# Antibody substitutions against an SseB N-terminal domain protein

A phenylalanine at the end of a short glycine-alanine-serine loop marked the site on the target, an SseB protein N-terminal domain-containing protein from Streptosporangiaceae. Beside it lay strands rich in aliphatic residues and a helix bearing leucines and an aspartate.

Target sequence: MSDIPLFVPIRIGASFLSLRLFRTPSGTRTAVAFSSSARLAEVLGAEQPWTRISEPGLRGLLQDLGVVGVVVDPTVTPVQRVA

Starting antibody Fv: VH: QVQLVQSGAEVKKPGSSVKVSCKASGYTLTSYVDHWVRQAPGQGLEWIGYIIPFIDRIEYNQKFKDKATITADESTNTAYMELSSLRSEDTAVYYCARSFFHRDYWGQGTLVTVSS VL: DIQMTQSPSTLSASVGDRVTITCSASSSLSDVHWYQQKPGKAPKLLIYTTSNLQSGVPARFSGSGSGTEFTLTISSLQPDDFATYYCHQDESLPPTFGQGTKVEVK

Co-folded model of the target and the binder:
């Protein structure tokens, strides 16, 4: 069982938190996760809010949202390879 | 699963204060919103305020900003709400609720009765 | 504050009935949430973001709507469904609840 934390971008609403999702060119929703907050800030900007979450926790959230794609530690290129 | 257990019922005199606790167990998350909601006898639900410990954000319903003080102790995974200057109309069940995205968890409620 | 007004306030129904509860908001909303509450118990989230069933909620519950008008539907009422239902908005501070709709036995 993995307890290694992942860092995911979030949106902060008036009284709730939500996961920031991205779209591939085909329109499919995908999540992005990072192995560190520093990496997240480098790719998404220093002002992007985030949360830590376990890998099983993230997997559960994505299943609830019907999101099957996740990219871990993208460098400077978002998921762009879409048929 | 996250379980929220609140402190027991309180009977208080007018003018006094009370502090209700809400201890979370079984959770693995680091970011969440802890809400406080009240329900007067036979009435609906009324939001009091929240705390988001991860970003040190506290918000109150303006109706309760001079009545309620919300705090949290992350080391014990416990949220608190203190009600001051109690009046009979403060008699209600007070709930804590924790939300993480679309998941939320509720405590069992704490009845606070204010009577002389 | 965004006022949430439910209709009806009380609804008498029998097991097997189709039950519809409406929620009107004083300002346009993206989404609402629906809670169920039984006497002496905490509220329980049934539907989040207008139409998504929370885990463990039976498929007879459904939600729809947009703008200022939202509905909760129970397709075939069961004994476990006699309860009070609240709509809720959390996109504008303060979060607010409807006044509740009590579904009781006919």
């Amino acid at each position: 069982m993995s307890d290694i934390p992942l860092f995911v971008p979030i949106r902060i609403g008036a009284s709730f938190l939500s996961l920031r999702l991205f779209r591939t060119p085909s329109g499919t929703r995908t999540a992005v996760a990072f192995s560190s907050s520093a990496r997240l800030a480098e790719v998404l900007g220093a002002e992007q809010p985030w949360t830590r979450i376990s890998e099983p926790g993230l997997r559960g959230l994505l299943q609830d949202l019907g999101v099957v794609g996740v990219v871990v530690d993208p460098t400077v290129t978002p998921v762009q390879r879409v048929a | 699963q996250v379980q929220l257990v609140q402190s027991g019922a309180e009977v208080k005199k007018p003018g006094s204060s009370v502090k209700v606790s809400c201890k979370a167990s079984g959770y693995t998350l680091t970011s969440y919103v802890d809400h406080w909601v009240r329900q007067a006898p036979g009435q609906g639900l009324e939001w009091i305020g929240y705390i988001i410990p991860f970003i040190d954000r506290i918000e109150y319903n303006q109706k309760f900003k001079d009545k309620a003080t919300i705090t949290a102790d992350e080391s014990t995974n416990t949220a608190y709400m203190e009600l001051s200057s109690l009046r009979s109309e403060d008699t209600a069940v007070y709930y804590c609720a924790r939300s993480f995205f679309h998941r939320d968890y509720w405590g069992q409620g704490t009845l606070v009765t204010v009577s002389s | 504050d965004i006022q949430m007004t439910q209709s009806p306030s009380t609804l008498s129904a029998s097991v097997g009935d189709r039950v519809t509860i409406t929620c009107s908001a004083s300002s346009s909303l993206s989404d609402v949430h629906w809670y169920q509450q039984k006497p002496g118990k905490a509220p329980k989230l049934l539907i989040y973001t207008t139409s998504n069933l929370q885990s463990g909620v039976p498929a007879r519950f459904s939600g729809s709507g947009s703008g200022t008008e939202f509905t909760l539907t129970i397709s075939s009422l069961q004994p476990d469904d006699f309860a009070t239902y609240y709509c809720h908005q959390d996109e504008s501070l303060p979060p607010t609840f409807g006044q509740g709709t009590k579904v009781e036995v006919k």

All structures and all effects on binding came from computational prediction rather than measurement. Numbering ran sequentially along each chain, without an antibody numbering scheme. Each step modified the best design so far, called the parent, and was compared with it.

In the starting model, heavy-chain CDR-H3 lay across the target's strands and helix, while CDR-H1 reached target Thr51 and Arg52. Heavy-chain His35 and Tyr50, together with light-chain CDR-L3, held the target loop from Ala14 to Phe16.

## CDR-H3 and the light-chain rim

In step 1, heavy-chain H102F + light-chain D31Y lowered predicted affinity. Heavy-chain His102 had rested against target Leu61, Asp64 and Leu65 and hydrogen-bonded to the aspartate, which a phenyl ring cannot do. Light-chain Asp31 had no consistent partner. The variant could not be placed reliably, so its contacts were unknown.

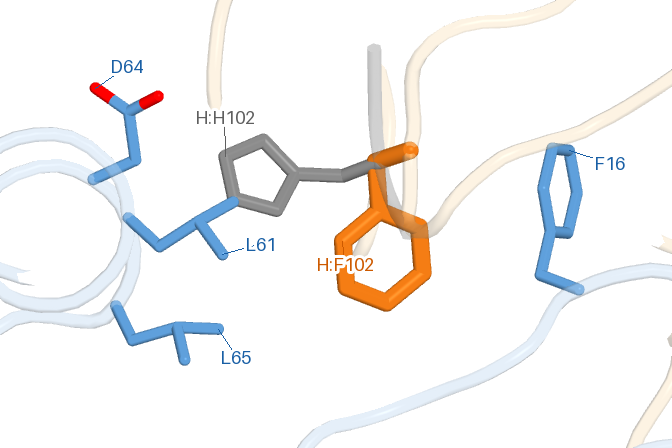
Heavy-chain H102F is shown with the old side chain in gray, the new one in orange, and target Phe16, Leu61, Asp64 and Leu65 in blue. In every panel, a dashed line is a polar contact in that particular model; the text goes by what most predictions agree on, which may be fewer bonds.

Light-chain E91G, in step 2, was predicted to be tolerated, with affinity about unchanged. The CDR-L3 glutamate had only grazed target Ala14 and Phe16, and glycine similarly grazed Ser15 and Phe16, suggesting that the side chain contributed little. Heavy-chain His35 lost its hold on target Ser15. The substitution was not kept.

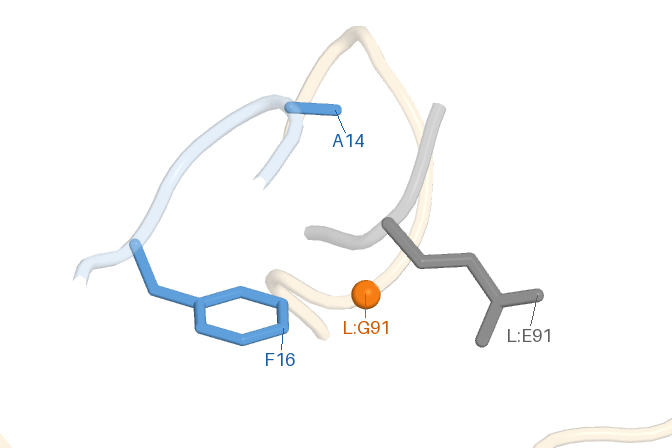
Light-chain E91G is shown with target Ala14 and Phe16.

## CDR-H1 and the target helix

With heavy-chain L29V in step 3, predicted affinity fell. Neither side chain contacted the target steadily, yet heavy-chain Thr30 and His35 lost their hydrogen bonds to the target backbone, and heavy-chain Arg103 left target Leu61. The shorter, β-branched valine may have altered how CDR-H1 sat.

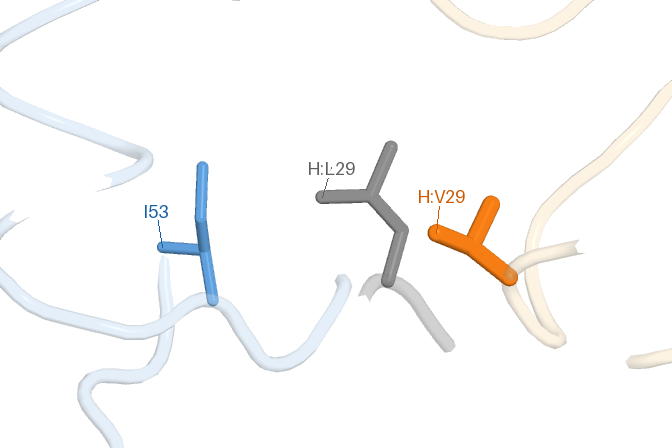
Heavy-chain L29V is shown with target Ile53.

Step 4, heavy-chain Y32P, was predicted to be damaging. Tyrosine had brushed target Leu17, and proline made no lasting contact. So small a loss hardly explained the result, although proline's constrained backbone may have suited CDR-H1 poorly.

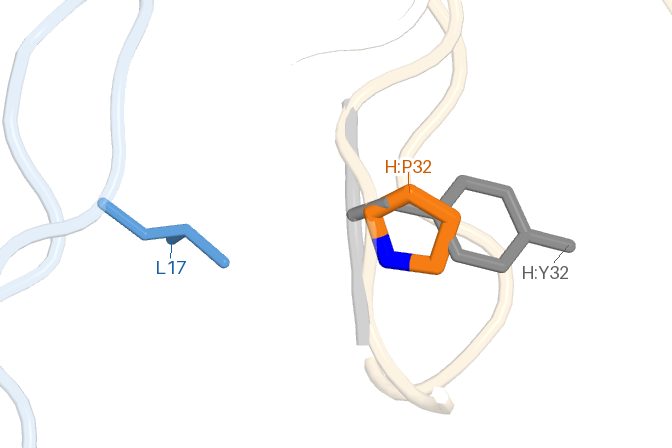
Heavy-chain Y32P is shown with target Leu17.

In step 5, heavy-chain R103F + light-chain P95Q decreased predicted affinity sharply. Heavy-chain Arg103 had leaned on target Leu61 and formed a salt bridge with Asp64, while light-chain Pro95 had skimmed target Ser15. No dependable arrangement emerged for the variant. Losing the charge pair was a plausible cause, but could not be separated from losing the CDR-L3 proline.

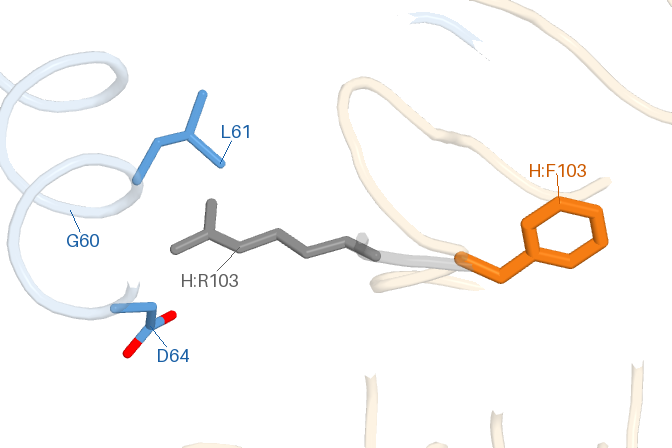
Heavy-chain R103F is shown with target Gly60, Leu61 and Asp64.

Heavy-chain L29W + Y32E, in step 6, reduced predicted affinity. Neither new residue engaged the target steadily, and the tyrosine's faint contact with target Leu17 disappeared. Heavy-chain Ser99 and light-chain His33 gained contacts with the target loop, but heavy-chain Tyr50 lost its bond to target Ala14 and heavy-chain Ile55 left target Ile12, apparently a poor exchange.

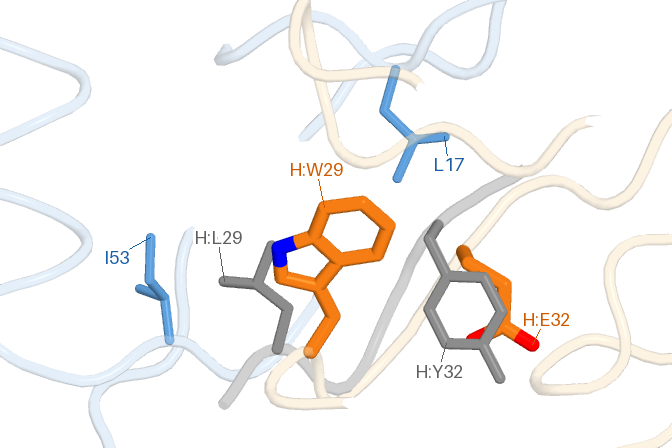
Heavy-chain L29W + Y32E is shown with target Leu17 and Ile53.

Step 7 combined heavy-chain T30Q + H102F + light-chain D31Y, and predicted affinity decreased. Heavy-chain Gln30 lacked the threonine's hydrogen bond to the target Arg52 backbone. Heavy-chain Phe102 met target Ser18 and Leu65 but gave up the bond to Asp64, while light-chain Tyr31 lay against target Arg11 and hydrogen-bonded to it. The antibody shifted, and the new contacts seemingly failed to offset those lost.

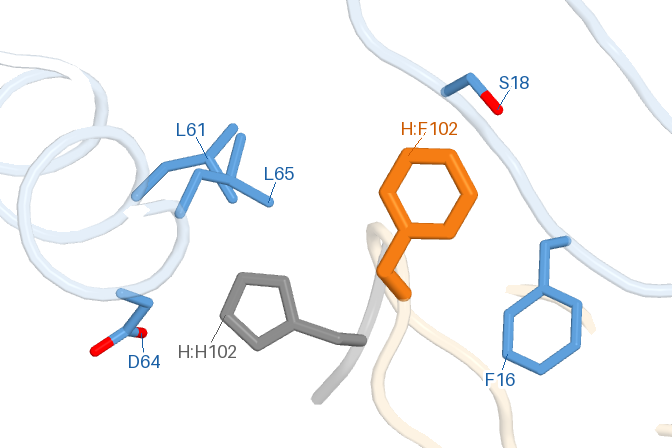
Heavy-chain H102F is shown with target Phe16, Ser18, Leu61, Asp64 and Leu65.

## The target loop and neighboring strands

In step 8, heavy-chain Y32M + light-chain L93M was predicted to be damaging. Light-chain Met93 preserved the leucine's contact with target Ala14, whereas heavy-chain Met32 lost the tyrosine's marginal one with target Leu17. Heavy-chain Thr30 and Tyr50 also lost their bonds to the target backbone, suggesting an indirect cost.

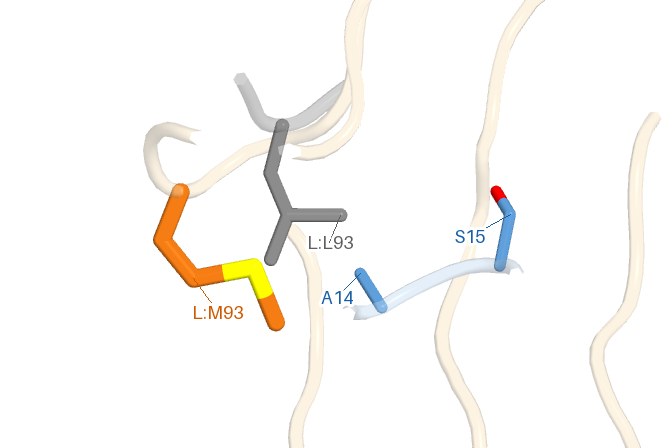
Light-chain L93M is shown with target Ala14 and Ser15.

After heavy-chain F101Y in step 9, predicted affinity fell. The CDR-H3 phenylalanine had nestled among target Ile10, Leu17, Ser18, Leu19 and Leu61. In a shifted complex, tyrosine met target Leu19, Thr51 and Leu61 and formed a main-chain bond with Leu17, but heavy-chain Thr30, His35 and Tyr50 lost hydrogen bonds. The added hydroxyl may have made the ring too long for this largely nonpolar patch.

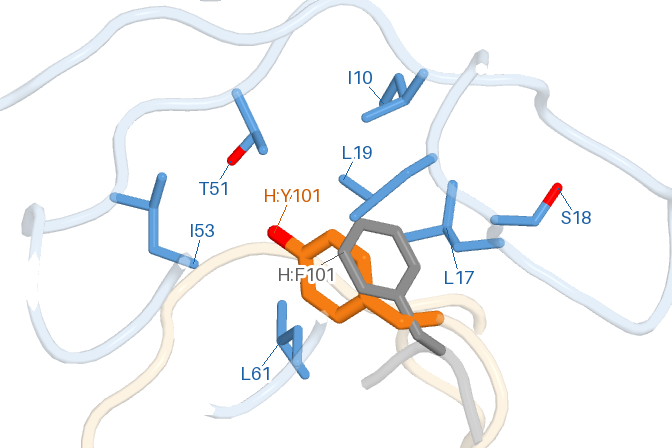
Heavy-chain F101Y is shown with target Ile10, Leu17, Ser18, Leu19, Thr51, Ile53 and Leu61.

Heavy-chain R57L + H102R, in step 10, was predicted to be severely damaging. Heavy-chain Arg57 in CDR-H2 had only skirted target Ile12 and Gly13, whereas heavy-chain His102 had engaged the helix. The variant's placement was uncertain, leaving the cause unresolved, but a positive charge at the position facing target Asp64 was evidently not sufficient.

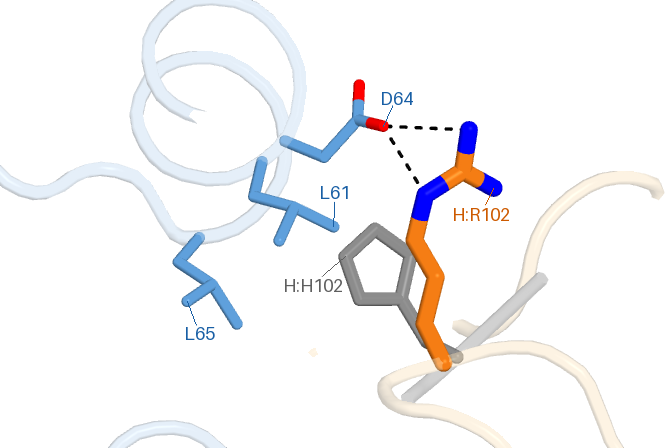
Heavy-chain H102R is shown with target Leu61, Asp64 and Leu65.

Step 11, heavy-chain V33E + light-chain L93Y, lowered predicted affinity. Heavy-chain Glu33 kept the valine's contact with target Leu17, added Phe16 and bonded to the Ser15 and Phe16 backbone. Light-chain Tyr93 stayed on target Ala14. Heavy-chain Thr30 and Tyr50 lost their hydrogen bonds, however, and partly burying a carboxylate may have cost more than its bonds returned.

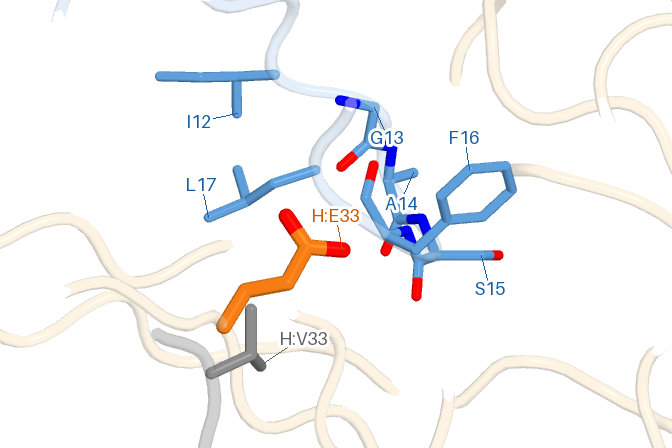
Heavy-chain V33E is shown with target residues Ile12 through Leu17.

With light-chain E91M in step 12, predicted affinity decreased. Methionine lost the glutamate's slight contacts with the target loop. Heavy-chain Ser99 engaged that loop, while heavy-chain Thr30 and Tyr50 again lost hydrogen bonds. Because glycine had been tolerated here, the long nonpolar side chain seemed a likelier cause than the missing charge.

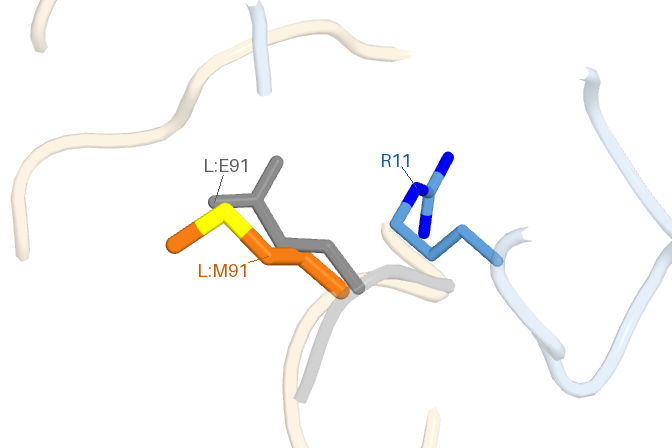
Light-chain E91M is shown with target Arg11, with the old binder superposed on the new pose.

## CDR-H1 and the interface margins

In step 13, heavy-chain T30Y + V33T + R57L caused a steep fall in predicted affinity. The original threonine had bonded to the target Arg52 backbone, the valine had covered target Leu17, and the arginine had been peripheral. Without a trustworthy model of the complex, no single substitution could be blamed, although R57L had also featured in the large decrease of step 10.

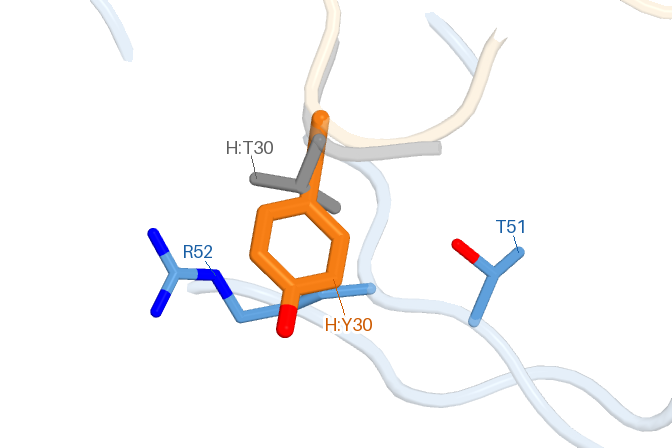
Heavy-chain T30Y is shown with target Thr51 and Arg52.

Step 14 combined heavy-chain S31A + light-chain D31Y + light-chain Q54M, and predicted affinity rose. Heavy-chain Ala31 replaced a hydrogen bond to target Thr51 with nonpolar contact. The light-chain positions, previously without steady partners, both joined the interface: Tyr31 lay against and bonded to target Arg11, and Met54 in CDR-L2 met target Phe16.

Heavy-chain Phe101 also gained a main-chain bond with target Leu17, although heavy-chain Thr30 lost its hydrogen bond and heavy-chain Phe100 left target Leu61. Wider light-chain coverage may have helped, but no substitution was tested alone, and D31Y had appeared in unfavorable combinations earlier. This variant became the parent.

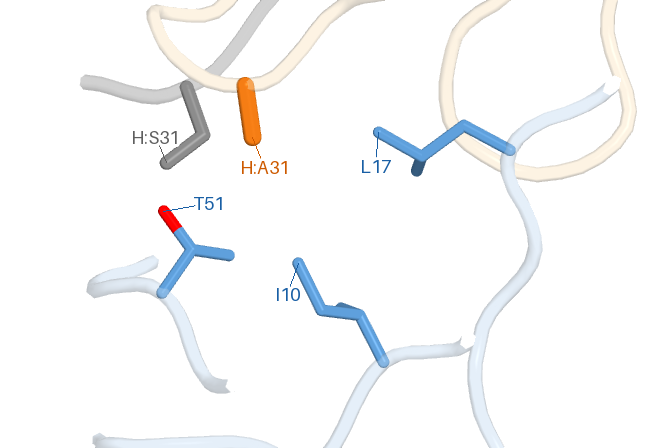
Heavy-chain S31A is shown with target Ile10, Leu17 and Thr51.

## Heavy-chain loops between strand and helix

Heavy-chain F100K + H102Y, in step 15, was predicted to be strongly damaging. In the new parent, heavy-chain Phe100 only brushed target Leu17. Heavy-chain His102 now contacted target Phe16, Ser18, Leu19 and Leu65 and bonded to the backbone of Leu17 and Leu19. The variant had no well-defined placement. A charge near nonpolar residues, a larger ring along the strand, or both may have been responsible.

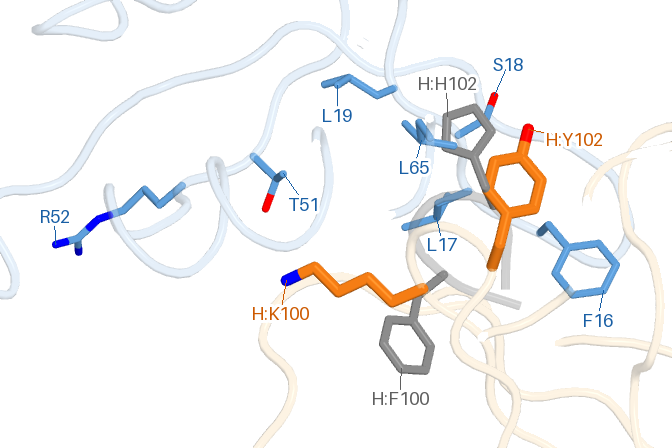
Heavy-chain F100K + H102Y is shown with target Phe16 through Leu19, Thr51, Arg52 and Leu65.

In step 16, heavy-chain S99N decreased predicted affinity. Like serine, asparagine touched target Phe16 and bonded to the Leu17 backbone. It also reached target Ser15, and heavy-chain His102 gained target Leu61, so the contacts did not explain the decrease.

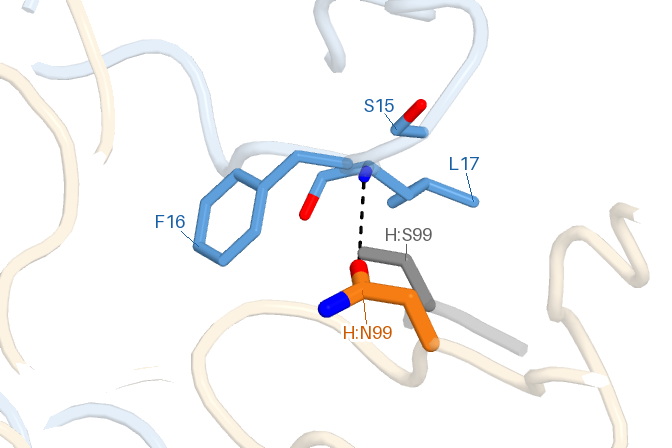
Heavy-chain S99N is shown with target Ser15, Phe16 and Leu17.

With heavy-chain F101S in step 17, predicted affinity increased greatly. The parent's phenylalanine had lain against target Thr51, Ile53 and Leu61. Serine retained the Leu61 contact and the main-chain bond with target Leu17, settled against Ser18 and Leu19, and added a hydrogen bond to the Leu19 backbone.

Nearby, heavy-chain Phe100 regained target Leu61, heavy-chain Arg103 pressed against target Asp64, and light-chain Tyr48 bonded to target Arg29. A small polar residue probably let CDR-H3 fit the strand more closely than phenylalanine or tyrosine allowed. The substitution was carried forward.

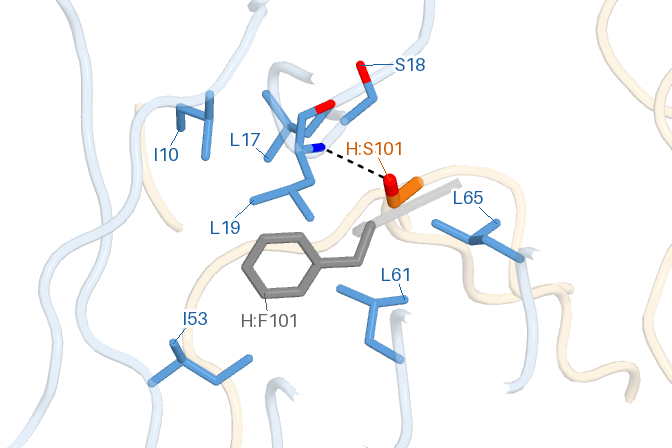
Heavy-chain F101S is shown with target Ile10, Leu17, Ser18, Leu19, Ile53, Leu61 and Leu65.

Step 18, heavy-chain L29Y + H102F, was predicted to be advantageous. Heavy-chain Leu29 had by then come to touch target Ile53; tyrosine kept that contact, extended to target Gly57 and Leu61, and bonded to the Gly57 backbone. Heavy-chain His102 had retained only a glancing contact with target Leu65, whereas phenylalanine rested on target Phe16 and Ser18. Heavy-chain Thr30 gained a bond to target Thr51, and heavy-chain Val33 left target Leu17.

Unlike in steps 1 and 7, the histidine had no hydrogen bond to forfeit, which may have made H102F acceptable. The individual contributions were not resolved, and both substitutions were kept.

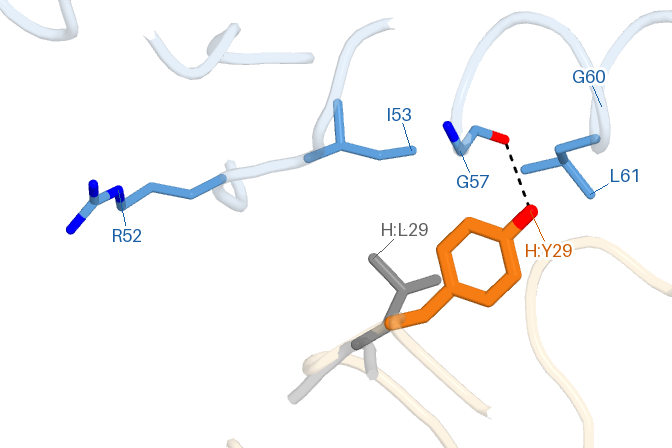
Heavy-chain L29Y is shown with target Arg52, Ile53, Gly57, Gly60 and Leu61.

## The complete interface

The step 18 design was the best overall, carrying heavy-chain L29Y + S31A + F101S + H102F and light-chain D31Y + Q54M. Its interface was modelled with confidence, and its predicted affinity was far above that of the start.

Final antibody Fv: VH: QVQLVQSGAEVKKPGSSVKVSCKASGYTYTAYVDHWVRQAPGQGLEWIGYIIPFIDRIEYNQKFKDKATITADESTNTAYMELSSLRSEDTAVYYCARSFSFRDYWGQGTLVTVSS VL: DIQMTQSPSTLSASVGDRVTITCSASSSLSYVHWYQQKPGKAPKLLIYTTSNLMSGVPARFSGSGSGTEFTLTISSLQPDDFATYYCHQDESLPPTFGQGTKVEVK

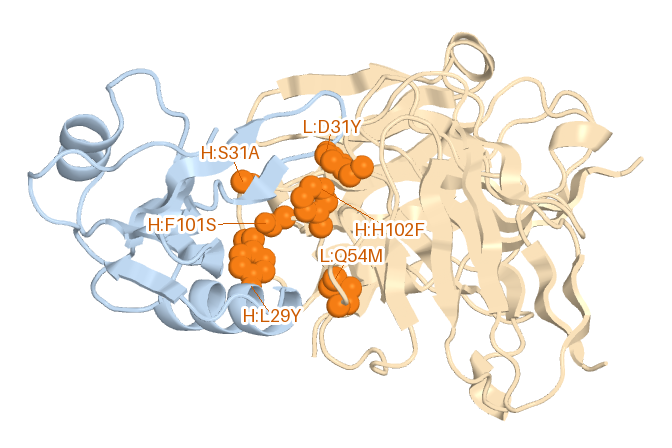
The whole final complex is shown with the target in pale blue, the binder in pale orange and side chains that differ from the start as orange spheres.

The predictions favored a CDR-H3 that paired with the target strand through a small polar residue flanked by aromatic rings. Heavy-chain Ser101, the clearest single gain, bonded to the backbone of target Leu17 and Leu19. Heavy-chain Phe100 took over the patch of target Ile10, Leu17, Ser18, Leu19 and Leu61, while heavy-chain Phe102 covered target Phe16. Heavy-chain Arg103 supplied the positive partner for target Asp64.

Around this core, the favored design used a long aromatic hydrogen-bond donor, heavy-chain Tyr29, to reach the helix, and small residues, heavy-chain Thr30 and Ala31, beside target Thr51. Nonpolar heavy-chain Ile52, Phe54 and Ile55 covered the strands. Heavy-chain Val33, His35 and Tyr50 and light-chain Asp90, Leu93 and Pro95 enclosed the target loop. Light-chain Tyr48, Met54 and Ser55 held the helix end at target Asp64 and Leu65, whereas light-chain Tyr31 no longer made a steady contact.

The predictions favored avoiding bulky rings at heavy-chain position 101, as well as heavy-chain Val29, Pro32 and Asn99 and light-chain Met91. Less certainly, because they were tested only in combinations, they disfavored new charges at heavy-chain positions 33, 100 and 102 and the removal of heavy-chain Arg57 or Arg103. Extra contacts with the target loop did not raise predicted affinity when they came at the expense of the bond between heavy-chain Tyr50 and target Ala14.